Scientist: Which surface of the target, a DUF721 domain-containing protein from Acidobacteriota, does this minibinder cover?

The target sequence: MKQSRPVARQPQNALNQYVAALEEVYPAAKGRAHITVRSDNRVMVSVPLPTRVRERMRLFDQMAEVGTKLLLETDQYIILSGQ

The starting binder: NKLRLIRKFKARIRELLEEVKREIKELLRAVREAEKTGEEGDELKEYADGLMDALNEAKQALDEFEKNGVDPRTALYYLNILFQWLLDFLEFQQ

The two are predicted to dock like this:
Amino acid sequence: MKQSRPVARQPQNALNQYVAALEEVYPAAKGRAHITVRSDNRVMVSVPLPTRVRERMRLFDQMAEVGTKLLLETDQYIILSGQ
Amino acid sequence: NKLRLIRKFKARIRELLEEVKREIKELLRAVREAEKTGEEGDELKEYADGLMDALNEAKQALDEFEKNGVDPRTALYYLNILFQWLLDFLEFQQ
Repeated sequence: MKQSRPVARQPQNALNQYVAALEEVYPAAKGRAHITVRSDNRVMVSVPLPTRVRERMRLFDQMAEVGTKLLLETDQYIILSGQ
Repeated sequence: NKLRLIRKFKARIRELLEEVKREIKELLRAVREAEKTGEEGDELKEYADGLMDALNEAKQALDEFEKNGVDPRTALYYLNILFQWLLDFLEFQQ
């Protein structure tokens, strides 16, 4: 139980890249991301989203590009969600 | 390996597009209801229009992927957009 290195540096590297990209374009997400895994193994990054639809659309577009890149490079499927 | 990747994503993408299509139809119904009541349907309509456009682009990208065996990046990109919006809409309901 103790004494183990963090094993998830490869998969967590993709998640860390995703969260860093999110915080760069949407600073309000800093320290607010909640990570869950869906039953279909998609990783959800949940943050309080912009309340205005147009701002939310832009954020979803930006993070879909990041998520698609990471999916193709690392096979990790990460998506942005509210709350 | 390229063929295996294509096959892996092809069936998944097609299933997800059909699921998203059903949910988008429900969203479009909500837009029409809002327009009838005179509420601010413009923003909801923008939401629905954007989702419908992304759905059509994803279907075109999938068709191109199936016929030509090209990179599935475009279809996956639009699927990611669609999923983010779908989840947002479902959570927004309650």

Colleague: A helical face and the strands beside it, mainly using the binder's third helix. The structures and effects on binding here all come from computation, not experiment. Each step modifies the best design so far, the template.

Scientist: Tell me what Leu16Pro does to affinity for the target.

Colleague: It lowers predicted affinity. Binder Leu16, in the first helix, only grazes target Arg42, and the variant has no reliable placement. Proline probably disturbs the helix.

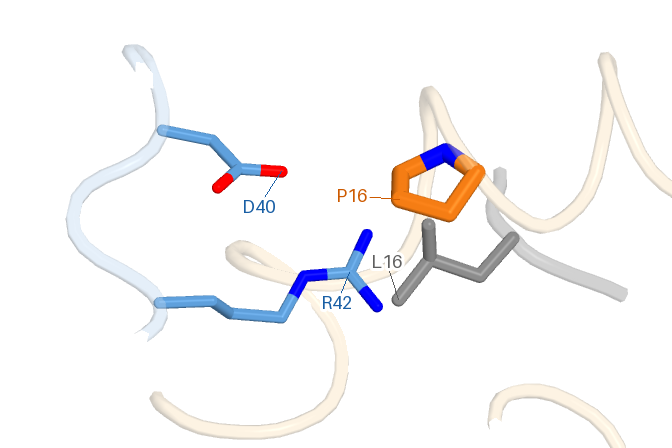
Leu16Pro near target Asp40 and Arg42, with the old side chain gray, the new one orange and target residues blue. Dashes in these pictures mark polar contacts in a single prediction; only those that persist from model to model count as bonds in the text.

Scientist: Would a variant with Leu16Phe, Tyr47Ile, Ile81Ser and Glu91Leu be preferred over the template?

Colleague: No, the template is predicted to bind better. Binder Tyr47, in the second helix, rests on target Val53, and Ile81, in the third, on Asp61 and Ala64. The other two hardly touch. Serine may give up useful packing, but the variant's position is uncertain and no substitution is isolated.

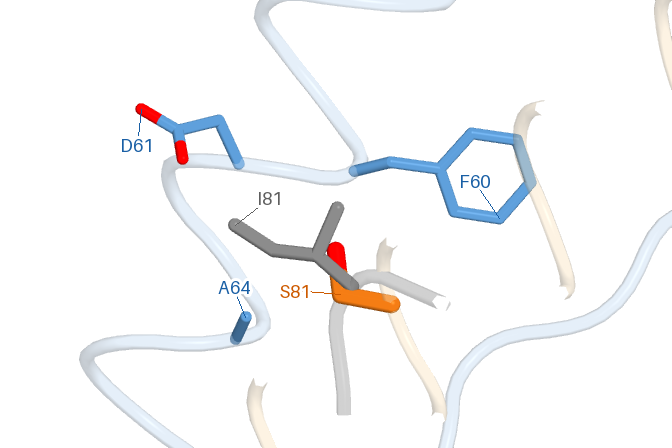
Ile81Ser with target Phe60, Asp61 and Ala64.

Scientist: Is Asp88Glu an improvement?

Colleague: No, it's a predicted setback. Binder Asp88, in the third helix, lies against target Phe60 and forms a salt bridge with Arg56. Glutamate keeps the charge, so charge alone seems insufficient, though no dependable pose shows why.

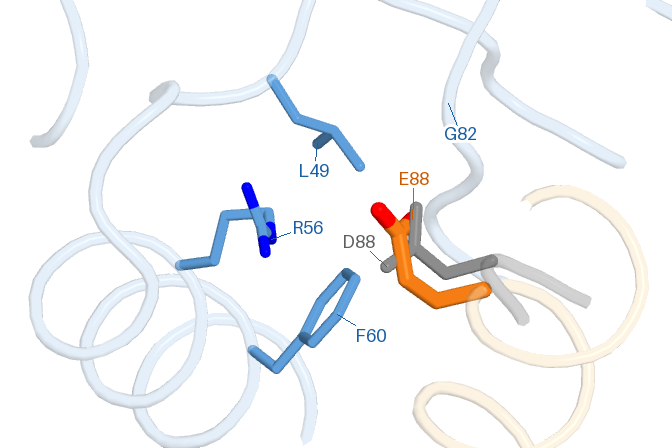
Asp88Glu with target Arg56 and Phe60.

Scientist: What do Tyr77Ser, Ile81Leu, Gln84Phe and Trp85Val do to affinity?

Colleague: They lower it in the prediction. Binder Tyr77 covers target Ala64 and Glu65, Trp85 covers Arg56, Met57 and Phe60, and Gln84 hydrogen-bonds to the backbone of Phe60 and Leu80. Removing two large rings and a polar group plausibly costs too much, but the new contacts are unresolved.

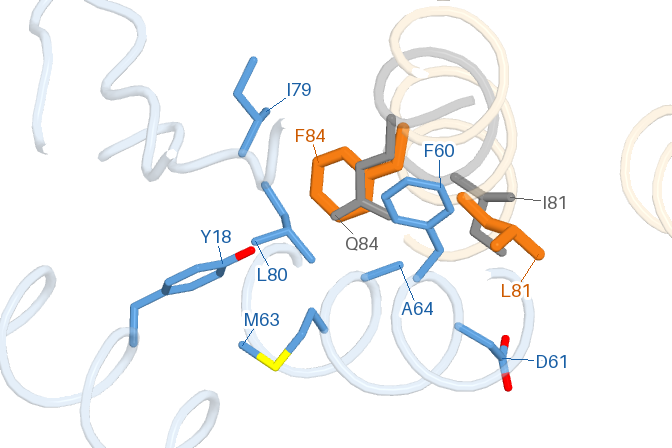
Gln84Phe and Ile81Leu with target Phe60, Asp61, Ala64 and Leu80.

Scientist: Would Lys8Arg, Arg73Lys, Tyr77Ser and Trp85Phe together be preferred?

Colleague: No, the prediction favors the template. Binder Lys8 pairs with target Asp75, and Arg73 leans on Leu72. Both stay positive, while positions 77 and 85 shrink. Lost packing is possible, but the variant cannot be placed with confidence.

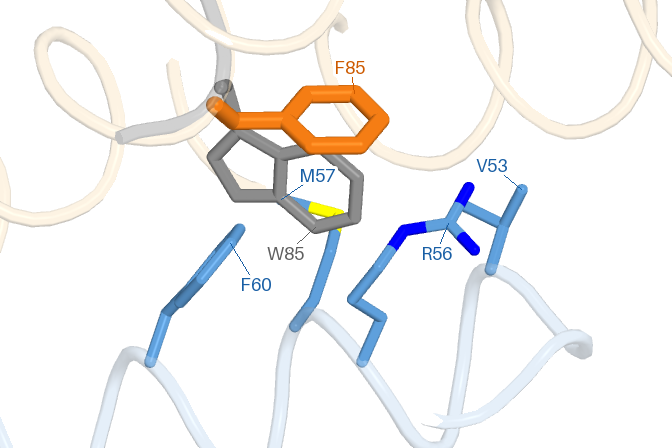
Trp85Phe with target Arg56, Met57 and Phe60.

Scientist: Is Gln84Tyr with Leu87Ile an improvement?

Colleague: No, computed binding weakens. Binder Leu87 only brushes target Arg38, Met44 and Ile79. Tyrosine may fit poorly where Gln84 reaches the target backbone, though without a clear pose either substitution could be responsible.

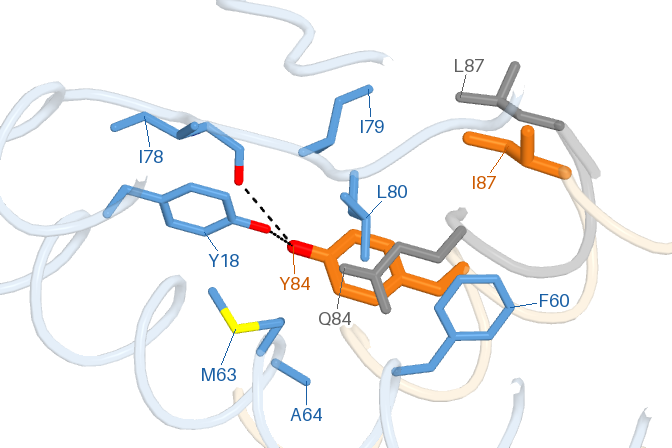
Gln84Tyr and Leu87Ile with target Phe60, Ile79 and Leu80.

Scientist: Tell me what Tyr77Asn does.

Colleague: It reduces predicted affinity and leaves the docking uncertain. A small amide probably cannot replace the binder's ring over target Ala64 and Glu65.

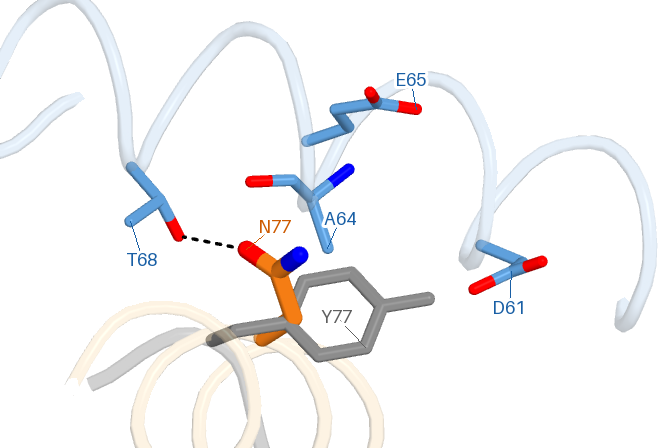
Tyr77Asn with target Ala64, Glu65 and Thr68.

Scientist: Would you prefer Lys8Arg, Tyr47Glu, Asp71Glu and Asp88Thr to the template?

Colleague: No, the template is expected to bind better. Binder Asp71, in a loop, has no lasting contact. Threonine cannot form the salt bridge to target Arg56, and glutamate puts a charge where tyrosine meets hydrophobic Val53. Either might matter, but no trustworthy arrangement emerges.

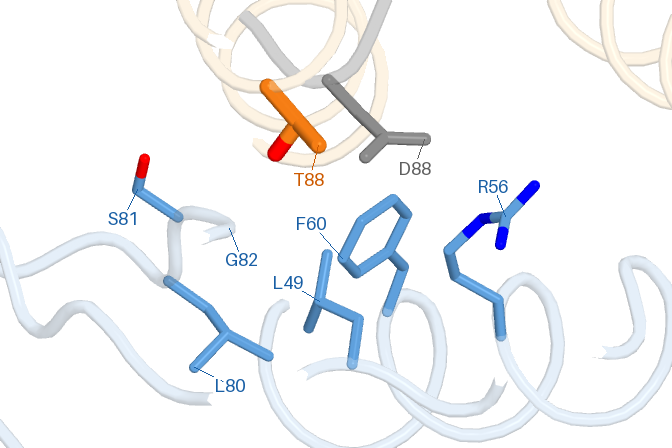
Asp88Thr with target Arg56 and Phe60.

Scientist: Is Asn80Val an improvement?

Colleague: No, modelled binding declines. Binder Asn80 sits against target Ala64 and hydrogen-bonds to the target's Thr68 and Tyr77. Valine's branched, nonpolar side chain may suit this partly polar spot badly, although its contacts are undetermined.

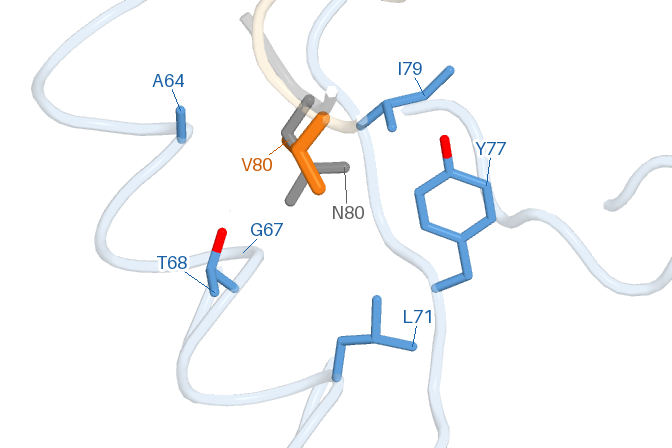
Asn80Val with target Ala64, Thr68 and Tyr77.

Scientist: What does Phe83His do to affinity?

Colleague: It raises predicted affinity, and this variant becomes the template. Binder Phe83, in the third helix, simply rests on target Arg42. Histidine hydrogen-bonds to the target's Arg42 and Tyr77 and packs against its Tyr77 and Ile79. A polar ring seems to suit these strands, even though binder Asn80 loses both its hydrogen bonds.

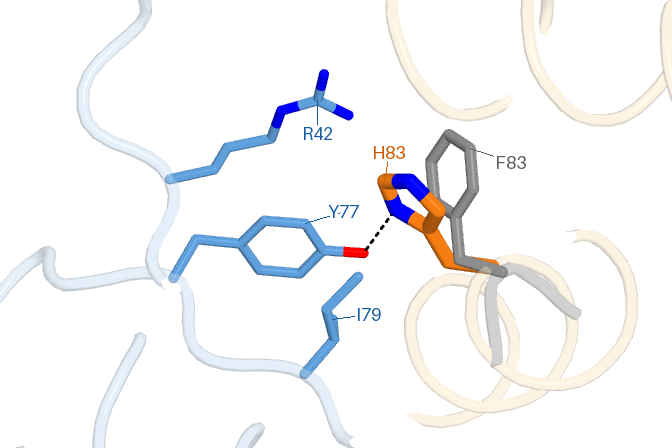
Phe83His with target Arg42, Tyr77 and Ile79.

Scientist: Would Phe9Met, Arg12Gly, Tyr77Phe and Gln84Glu be preferred?

Colleague: No, the template is predicted to bind far better. Binder Phe9 contacts target Leu71, and Arg12 lies near the similarly charged Arg42. Glycine removes that repulsion but can destabilize a helix, and glutamate cannot donate hydrogen bonds as Gln84 does. With no settled pose, the cause stays open.

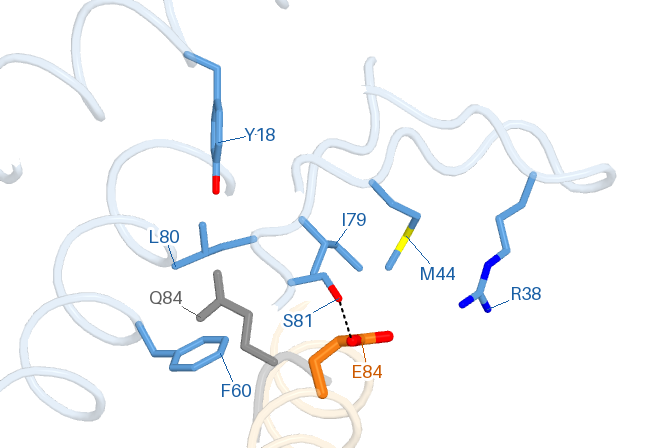
Gln84Glu with target Phe60, Ile79 and Leu80.

Scientist: Is Glu43Asp an improvement?

Colleague: No, it's on par in the prediction, so the template stays. Both acids, in the binder's second helix, touch target Val53, so the shorter one changes little.

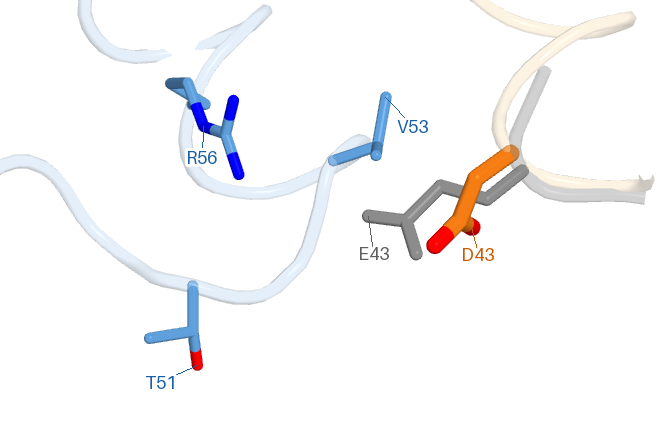
Glu43Asp with target Thr51, Val53 and Arg56.

Scientist: Tell me what Arg73Leu does.

Colleague: It lowers expected affinity, with no convincing docking. Binder Arg73 packs against target Leu72, which might seem to suit leucine, so that contact doesn't explain the loss.

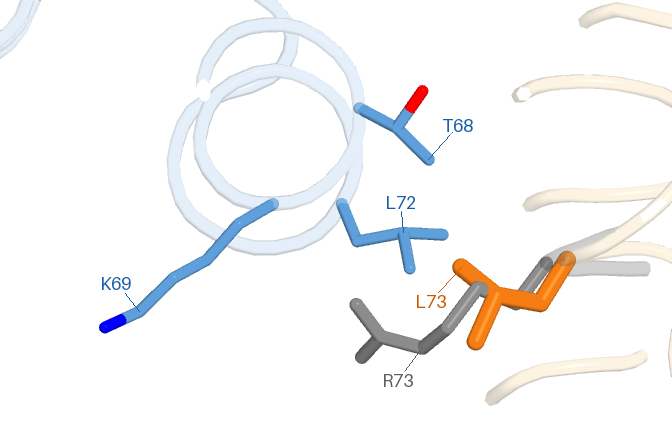
Arg73Leu with target Thr68, Lys69 and Leu72.

Scientist: Would Asp88Trp be preferred?

Colleague: No, neither is predicted to bind better, and the template stays. Tryptophan trades the salt bridge for packing on target Leu49, Arg56 and Phe60. Binder Glu91 gains a hydrogen bond to the target backbone, while Gln84 loses one and Glu46 loses its salt bridge to target Arg54. The changes apparently cancel.

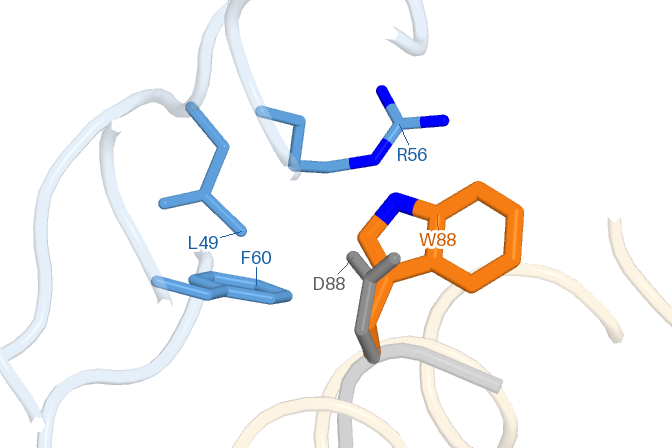
Asp88Trp with target Leu49, Arg56 and Phe60.

Scientist: Is the combination of Leu5Tyr, Phe9Val, Glu46Asp and Gln84Asn an improvement?

Colleague: No, it's a large predicted setback. Binder Leu5 and Phe9 meet target Leu72 and Leu71. Reshaping that hydrophobic contact while shortening two polar partners, Glu46 and Gln84, could weaken several sites at once, but no credible pose confirms it.

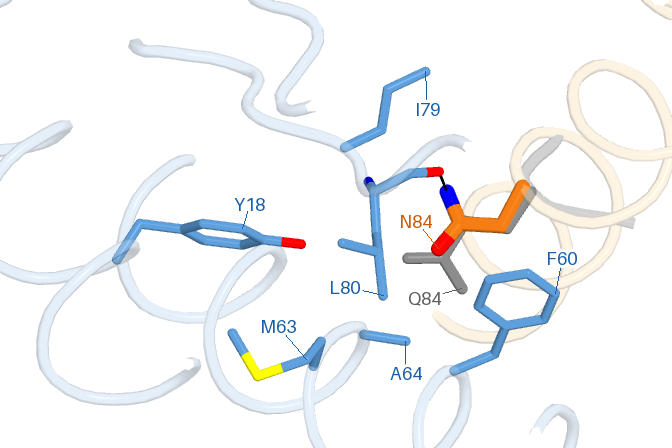
Gln84Asn with target Phe60, Ile79 and Leu80.

Scientist: What do Phe9Arg and Asp88Glu do to affinity?

Colleague: They lower it computationally, leaving the placement doubtful. Arginine puts a charge where the binder's ring meets target Leu71. However, Asp88Glu is already unfavorable alone in the starting design, so arginine's share is unknown.

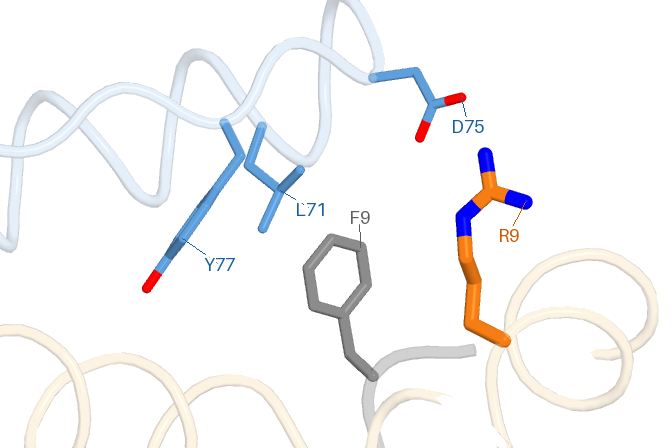
Phe9Arg, laid onto the earlier design's pose, with target Leu71, Asp75 and Tyr77.

Scientist: Would Glu64Ser with Leu87Asp be preferred?

Colleague: Yes, it is predicted to bind better, and both substitutions enter the template. Where binder Leu87 scarcely reaches the strands, aspartate hydrogen-bonds to target Ser81. Binder Asn80 also gains a backbone hydrogen bond to target Tyr77, and Gln84 now touches Ile79. Binder position 64 makes no consistent contact either way, so aspartate is the likelier contributor, though it isn't isolated.

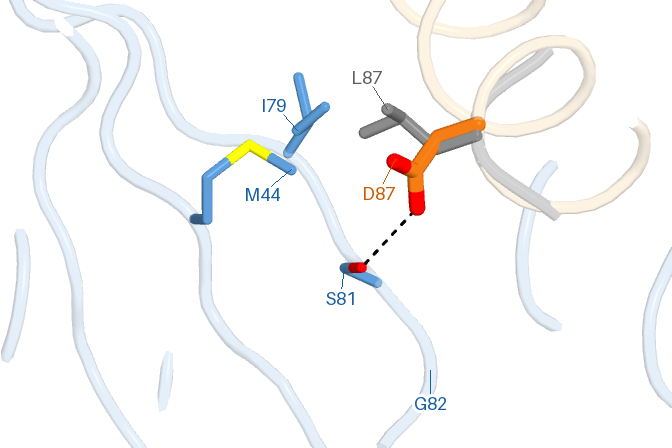
Leu87Asp with target Met44, Ile79, Ser81 and Gly82.

Scientist: Is the variant with Glu43Asp, Tyr47Val, Leu51Ile and Gln84Ser an improvement?

Colleague: Yes, a large predicted improvement, and all four are kept. Binder Asp43 moves from target Val53 to a salt bridge with Arg54. Val47 keeps tyrosine's contact with target Met57 but not Val53, and position 51 stays out of steady contact. Ser84 still touches target Phe60 and hydrogen-bonds to the Leu80 backbone, giving up the bond to Phe60 and the contact with Ile79.

Elsewhere, binder Phe9 reaches target Leu72, Leu16 reaches Tyr77, and Glu19 pairs with Arg42, while binder Leu79 and Asn80 lose their backbone bonds to target Tyr77. Smaller side chains may let the binder settle differently. No substitution earns the credit alone, and Glu43Asp by itself is neutral in the earlier template.

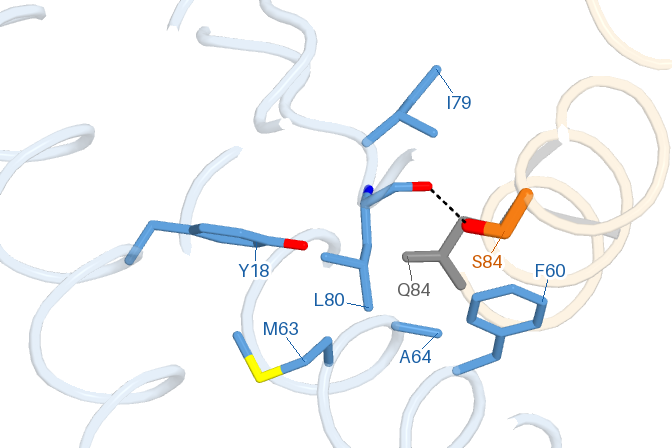
Gln84Ser with target Phe60, Ile79 and Leu80.

Scientist: Which design is best overall?

Colleague: That one, with a confidently modelled interface and far better predicted binding than the start.

Its sequence: NKLRLIRKFKARIRELLEEVKREIKELLRAVREAEKTGEEGDDLKEVADGIMDALNEAKQALDSFEKNGVDPRTALYYLNILHSWLDDFLEFQQ

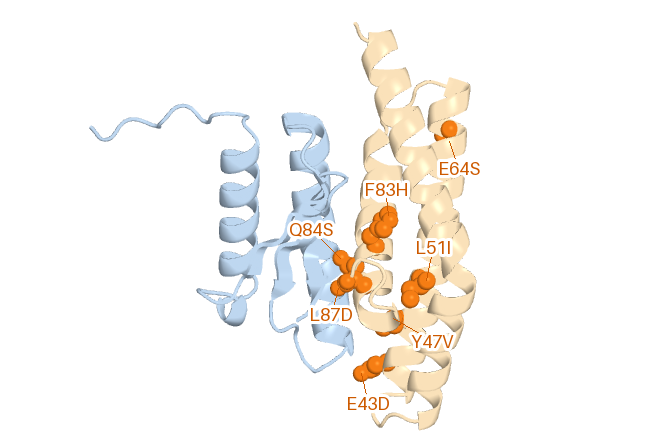
The final complex, with the target pale blue, the binder pale orange and side chains that differ from the start as orange spheres.

Scientist: So what does this target want from a binder?

Colleague: The predictions favor broad packing on its helical face: binder Tyr77 and Ile81 around target Ala64, Trp85 over Met57 and Phe60, and Phe9, Arg73 and Leu76 at the Leu71 and Leu72 patch. Along the strands they favor hydrogen bonding from binder Asn80, His83, Ser84 and Asp87, with the histidine the one gain shown in isolation. Opposite charges complete the modelled interface: binder Asp43 and Glu46 for target Arg54, Asp88 for Arg56, Glu19 for Arg42, and Lys8 and Arg12 for Asp75.

In the binder, they argue against proline at 16, leucine at 73, asparagine at 77, valine at 80 and glutamate at 88, although tryptophan is tolerated there. Aromatic rings at 84 and smaller residues at 85 also look unpromising, but that evidence comes only from combined substitutions.